Scientist: This site mixes arginines with glycine-containing loops and a few hydrophobic side chains, so a binder faces both charged groups and exposed backbone. The target is a DUF4232 domain-containing protein from Intrasporangiaceae, and the design is a 63-residue minibinder.

The target sequence is: MPFLRASTATVEGAAGSRYLTIRLTNGSSSSCHMVGYPGVSIVARDRRSQVGAAANRDTSARPVGVTLPPHGSTTFVLRVTQALNYPATTCQPVDAYGYRIYPPGSRTALLLADPDLTGCAKPAVRLMVVRPVGIPAL

The starting binder is: NHYSDAELDAMFQRIQVELPKMSKAEAIRALERLIRIYEAQPKPDGDGNIETLKALLDLAKAR

Structure prediction before any mutation:
Amino acid sequence: MPFLRASTATVEGAAGSRYLTIRLTNGSSSSCHMVGYPGVSIVARDRRSQVGAAANRDTSARPVGVTLPPHGSTTFVLRVTQALNYPATTCQPVDAYGYRIYPPGSRTALLLADPDLTGCAKPAVRLMVVRPVGIPAL
Amino acid sequence: NHYSDAELDAMFQRIQVELPKMSKAEAIRALERLIRIYEAQPKPDGDGNIETLKALLDLAKAR
């Protein structure tokens, strides 16, 4: 897997959630192919410990293949429900560093900071839903 | 049955390129095999590769 970098392209708020459009950029000199869902989880302020459950996948969007030339990019949408919409006993809120992101087909994670993120330590609360790469924003 | 992360990434990359060239039966067999390989590995928490392979398998079955 070539060098990929993650960045936030846009953030939109709606009805108790934030919708992030996250960009994956190919920083290598080789083209790469990817298809499917990134793996996304929340990490605590130590930048290591996972907070709660990883994102569910949005199966309403059909995966498509993308090819990234050198310096090319693709995007995916991550919906993040506001943790404070839940009672504290249900969520067990934890201040977060941001996201751990596994690009499709990679077992090497990227980190993406989000200073406004609160996670839920209780794994029964699933805050996030991820869409496949290459699917336009909502 | 144990593969390095680099070997797994290469298998995933190869299937992404080869799937359009496969018949329906070939694609299903290849994806089922790769899913079994991934499920047998120690996996990083939160990685979505098995879920992606399962979504690709569903698409192959729908061909």

Colleague: All structures and outcomes here are computed, and none is confirmed by experiment. Each step mutates the running best binder and is compared with it.

Scientist: Does F12E, in the binder's first helix, tighten or loosen the modelled complex?

Colleague: It loosens it. F12 lies against target G105, and with glutamate there is no reliable pose. A glycine leaves backbone exposed, which probably suits a flat ring better than a charge that needs water.

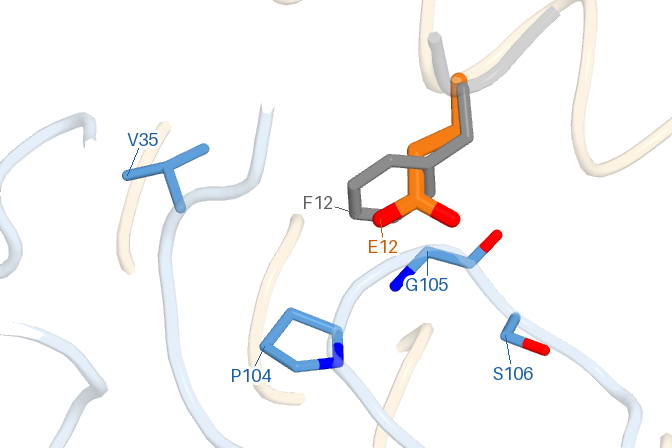
F12E laid onto the earlier pose near target V35 and G105, with the old side chain gray, the new one orange and target residues blue. Here and below, any dashes link polar atoms that lie close in one sampled model; the discussion ignores those that don't recur across predictions.

Scientist: Is the variant with D5E, K43Q and A55G predicted to be the better binder?

Colleague: No, predicted worse, with its placement uncertain. D5 forms a salt bridge with target R107, loop residue K43 has no steady partner, and A55 grazes target Y37 and P63. Glutamate's extra length could misplace the charge, or glycine could weaken the third helix, but the effects are inseparable.

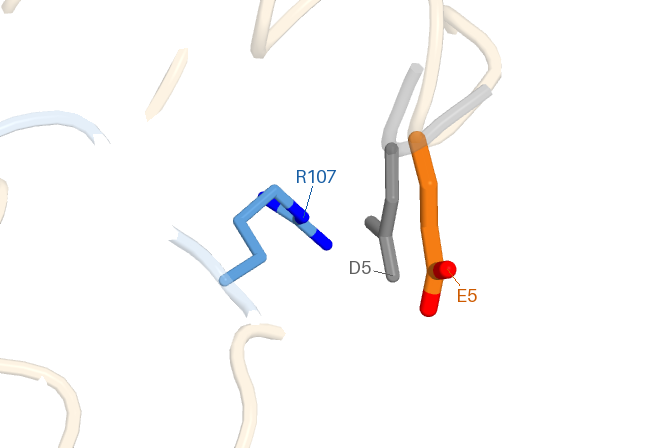
D5E beside target R107.

Scientist: After Y38F and T52K, does the binder attach better?

Colleague: No, it is expected to attach less well, and no dependable pose emerges. Y38, in the second helix, only brushes target R107. T52, in the third, sits against target G36 and hydrogen-bonds to the backbone of Y37. Lysine may fit poorly there, though either mutation could contribute.

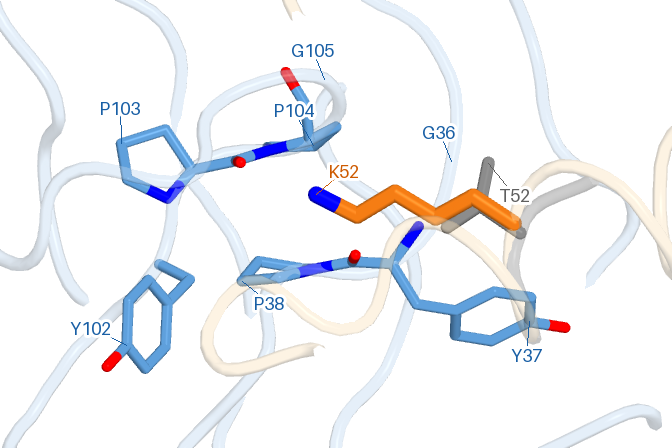
T52K laid onto the earlier pose near target G36, Y37 and P38.

Scientist: What do Q13E, K43R and P44L do to the modelled complex?

Colleague: They loosen it and leave the pose unresolved. Q13 hydrogen-bonds to the backbone of target H33, while P44 rests on target Y102 and R107. Glutamate lacks the amide's donor group, and losing proline may relax the binder's loop, but no single cause stands out.

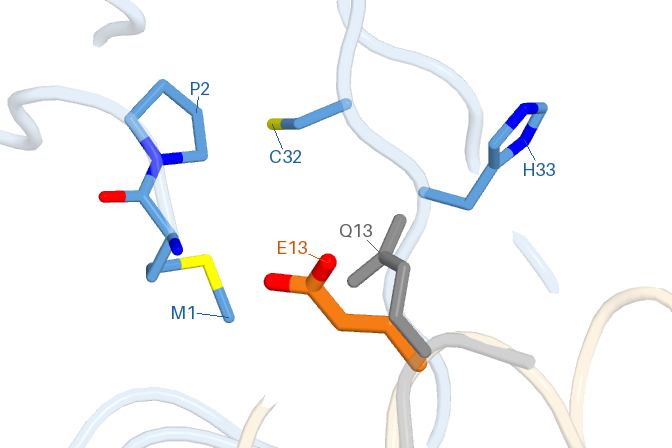
Q13E laid onto the earlier pose near target C32 and H33.

Scientist: Is Q41D, at the end of the second helix, predicted to bind better?

Colleague: Yes, predicted better, and it becomes the running best. Q41 hardly reaches target R107, whereas D41 forms a salt bridge with it and a hydrogen bond through its own backbone. The adjoining loop trades contacts: P42 loses its bond to R107, K43 replaces P44 against that arginine, and D45 engages target R100 and Y102. Both the charge and this rearrangement may help.

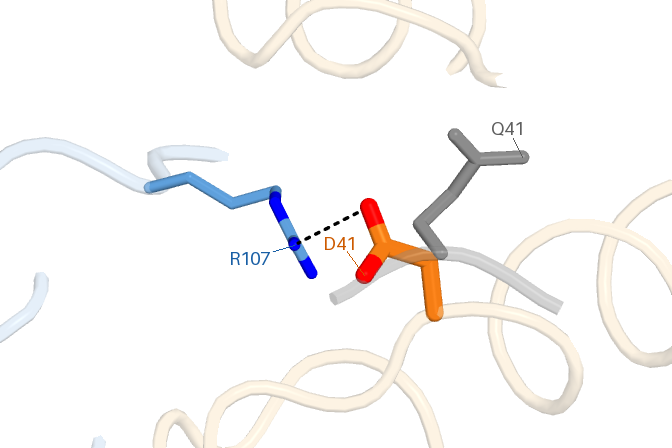
Q41D beside target R107.

Scientist: After D5Y, does the binder attach better?

Colleague: No, it is predicted to attach far less well, with no trustworthy pose. Tyrosine cannot reproduce D5's salt bridge to target R107, which suggests that a small acid matters here even with D41 present.

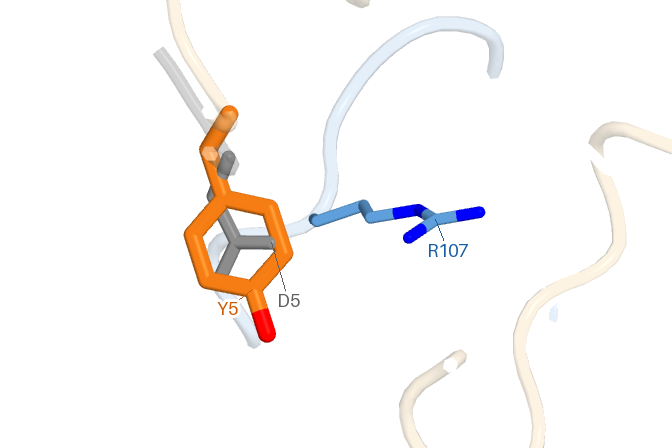
D5Y beside target R107.

Scientist: Do D47L and N49T tighten or loosen the modelled complex?

Colleague: They loosen it greatly, and the binder has no clear placement. Loop residue D47 pairs with target R107 and lies on Y102, while N49 hydrogen-bonds to the backbone of target G105. Leucine removes the charge and threonine shortens the polar reach, so either could be responsible.

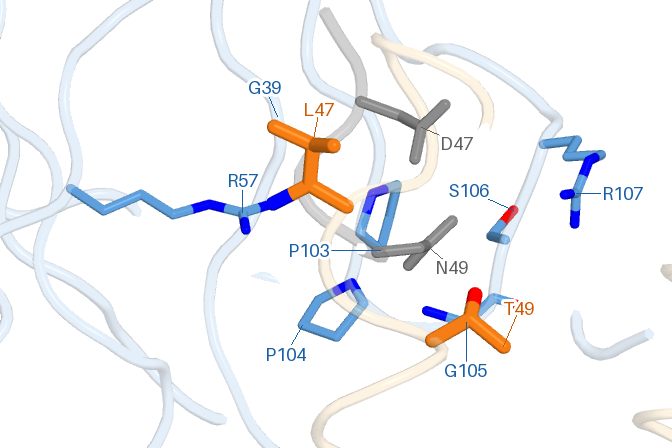
N49T and D47L near target G105, S106 and R107.

Scientist: Is L59M, in the third helix, the better binder?

Colleague: Yes, predicted better, so it is carried forward. L59 rests against target R62, whereas M59 only skims target P63. Methionine's flexibility may suit this edge, but the contacts do not explain the gain.

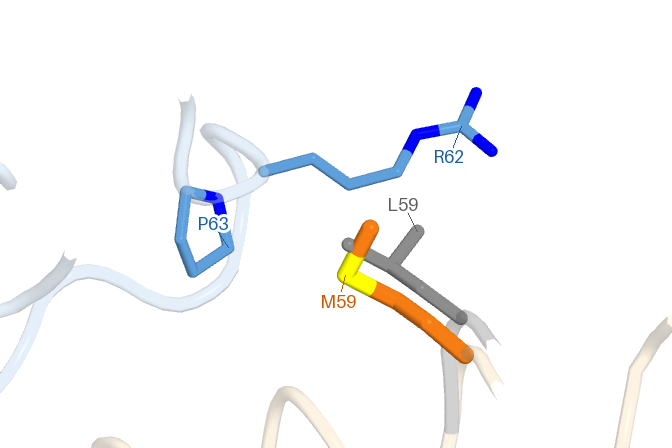
L59M near target R62 and P63.

Scientist: With D45M and E51W, does the binder attach better?

Colleague: No, less well in the prediction. M45 lies against target Q50, R100 and Y102 and bonds through its backbone to S41, but gives up aspartate's salt bridge to R100 and hydrogen bond to Y102. W51 covers target A55, N56 and R57 but loses E51's salt bridge to R57. A backbone bond to R57 also shifts from binder G46 to W51. The added packing apparently fails to repay the combined losses.

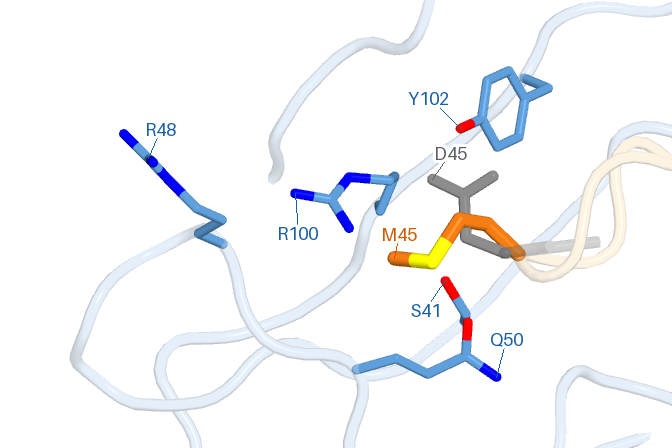
D45M near target S41, Q50, R100 and Y102.

Scientist: Do F12I, K43I and E51K tighten the modelled complex?

Colleague: They loosen it sharply, leaving no credible pose. F12 covers target V35 and G105, and K43 lies along target Y102 and R107 despite the like charge. Both become branched side chains, while E51K turns attraction to target R57 into likely repulsion. Any of these could hurt.

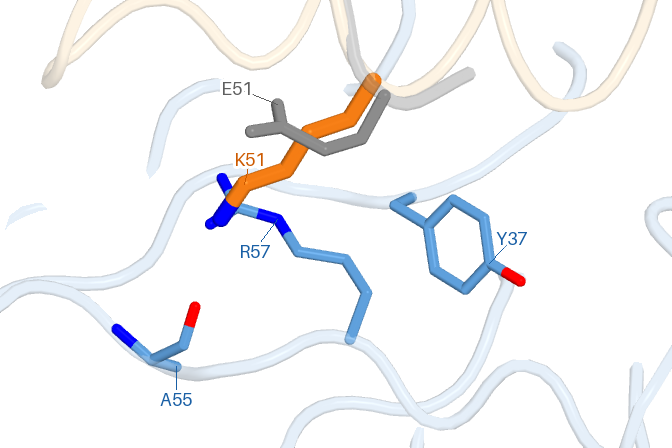
E51K laid onto the earlier pose near target Y37, A55 and R57.

Scientist: Is Q16N, in the first helix, predicted to bind better?

Colleague: No, predicted far worse. N16 keeps glutamine's packing and backbone-directed hydrogen bond at target H33, but no longer reaches V35. Binder Q13 loses its own bond to H33, and binder D9 shifts from target S106 toward R107 and T108. The shorter side chain seems to change how the helix sits.

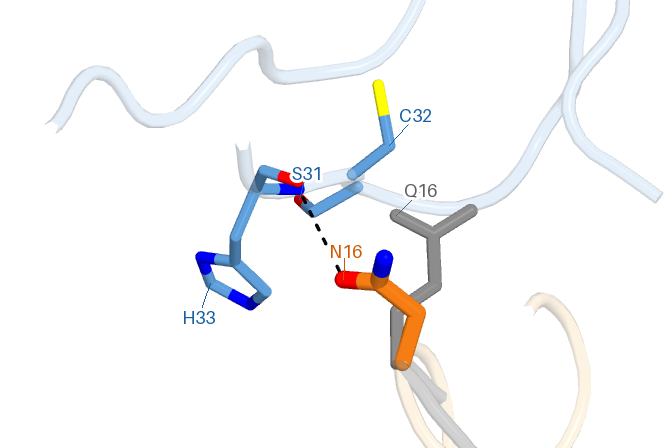
Q16N near target C32 and H33, with the old binder laid onto the new pose.

Scientist: After Q16H and Y38W, does the binder attach better?

Colleague: No, it is expected to attach less well. H16 still meets target H33 and V35 but lacks the hydrogen bond, and W38 reaches target R107 as faintly as tyrosine does. Binder D47 and N49 also lose their packing on target Y102 and G105. The missing bond or the larger ring could be the cause.

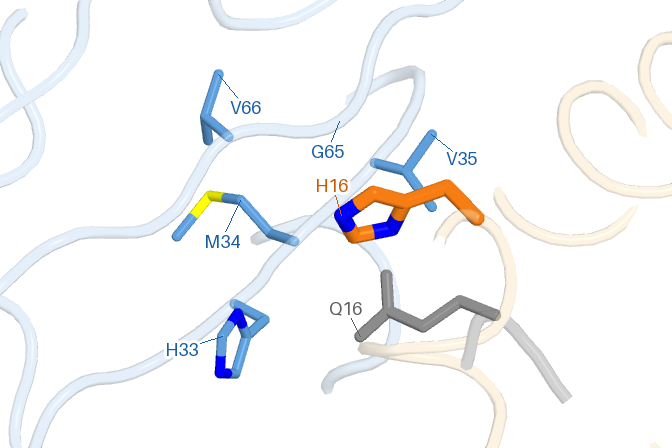
Q16H near target H33, M34 and V35.

Scientist: What do F12L and Q16M do to the modelled complex?

Colleague: They loosen it greatly, and the pose becomes unreliable. The ring over target V35 and G105 goes, as does the amide that bonds to target H33. Hydrophobic character alone seems insufficient for this pair.

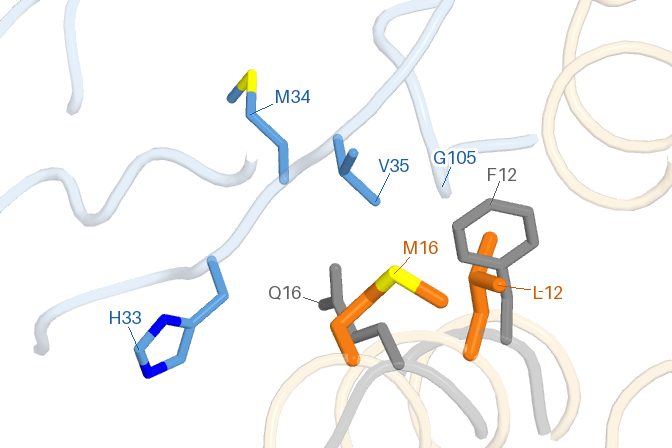
Q16M and F12L near target H33, V35 and G105.

Scientist: Is T52E predicted to be the better binder?

Colleague: No, predicted far worse, without a convincing pose. Threonine fits against target G36 and bonds to the backbone of Y37. Together with the earlier lysine variant, this suggests little room for a long side chain of either charge.

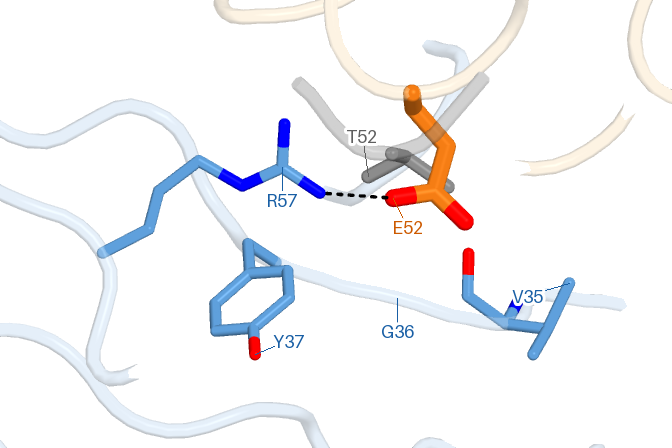
T52E near target V35, G36, Y37 and R57.

Scientist: With P42A and E51M, does the binder attach better?

Colleague: Yes, it attaches better in the model, and both mutations join the running best. A42 gives up proline's faint touch on target R107. M51 loses the salt bridge to target R57 but lies across Y37, N56 and R57, taking over binder G46's backbone bond to R57. Binder D45 gains backbone bonds to target S41 and Q50. Better packing or a freer loop could explain the result.

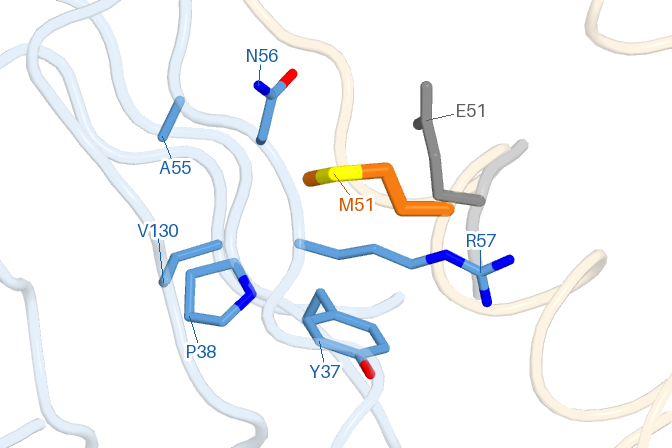
E51M near target Y37, N56 and R57.

Scientist: Does Y38F alone tighten or loosen the modelled complex?

Colleague: It loosens it. Removing the hydroxyl ends a marginal contact with target R107. Binder D9 also loses its hold on target S106 and R107, and binder N49 its packing on target G105, so the effect may be indirect.

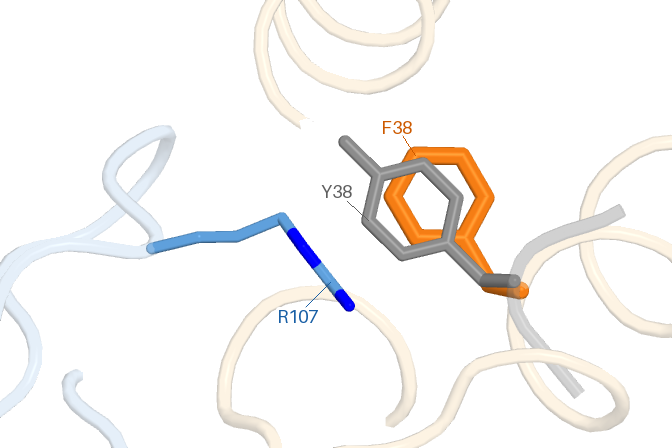
Y38F near target R107.

Scientist: Is the variant with D5L and L8S the better binder?

Colleague: No, predicted far worse. L5 still touches target R107 but cannot pair with its charge, and S8 loses leucine's packing on it. Binder D41, K43 and D45 lose contacts too. The mutations seem to undo the enclosure around that arginine, though their shares are unknown.

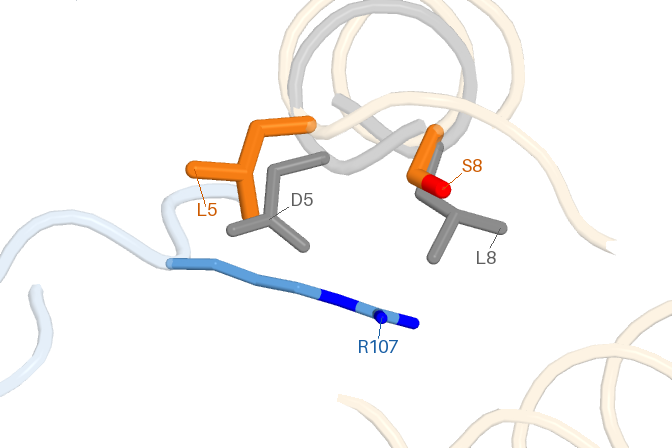
D5L and L8S beside target R107.

Scientist: After E18R, L34S and Y38F, does the binder attach better?

Colleague: Yes, it is predicted to attach better, and all three are kept. None of the new side chains has a steady target contact. Binder T52 gains packing on target V35, while D41 loses its salt bridge to target R107. These contacts leave the gain unexplained, and since Y38F alone fares worse, its effect may depend on its companions.

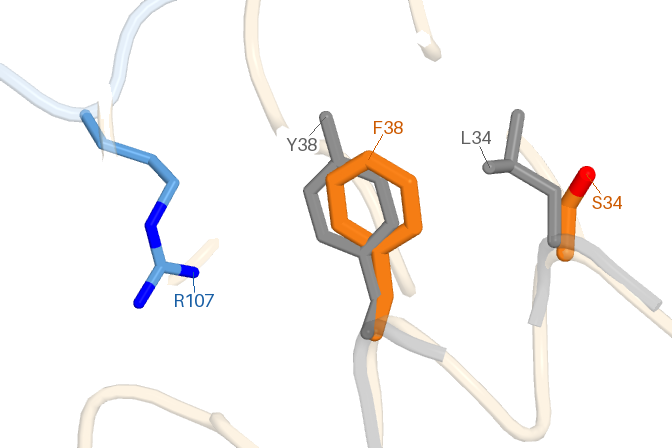
Y38F and L34S, with target R107.

Scientist: Which design is best overall?

Colleague: That one, carrying E18R, L34S, Y38F, Q41D, P42A, E51M and L59M. It is predicted to bind far better than the start, with a confidently modelled interface.

Its sequence is: NHYSDAELDAMFQRIQVRLPKMSKAEAIRALERSIRIFEADAKPDGDGNIMTLKALLDMAKAR

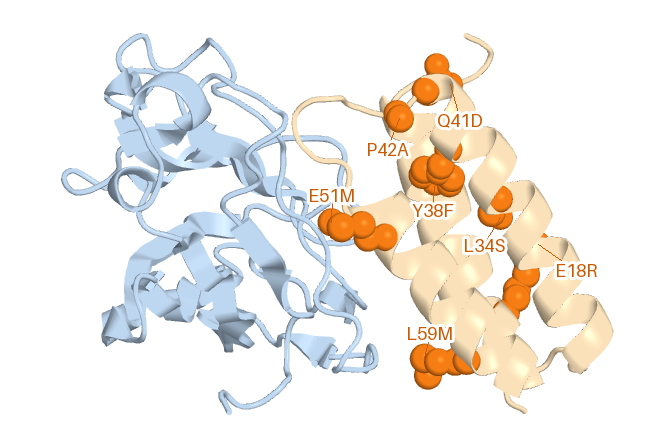
The whole final complex, with the target pale blue, the binder pale orange and side chains that differ from the start as orange spheres.

Scientist: What does this target want from a binder?

Colleague: The predictions favor surrounding target R107 with short acids at binder positions 5 and 47, leucine at 8 and a backbone hydrogen bond from D41. Binder D45 complements target R100 and Y102. Along the target's exposed backbone and V35, they favor an aromatic ring at 12, glutamine's reach at 16, asparagine at 49 and a compact threonine at 52. Methionine suits 59 and, alongside P42A, 51.

The clearest things to avoid are charge at 12, long charged side chains at 52, tyrosine at 5 and a shortened amide at 16. The preferences at 8, 45, 47, 49 and 51 are less certain, because those positions change only in combination with others.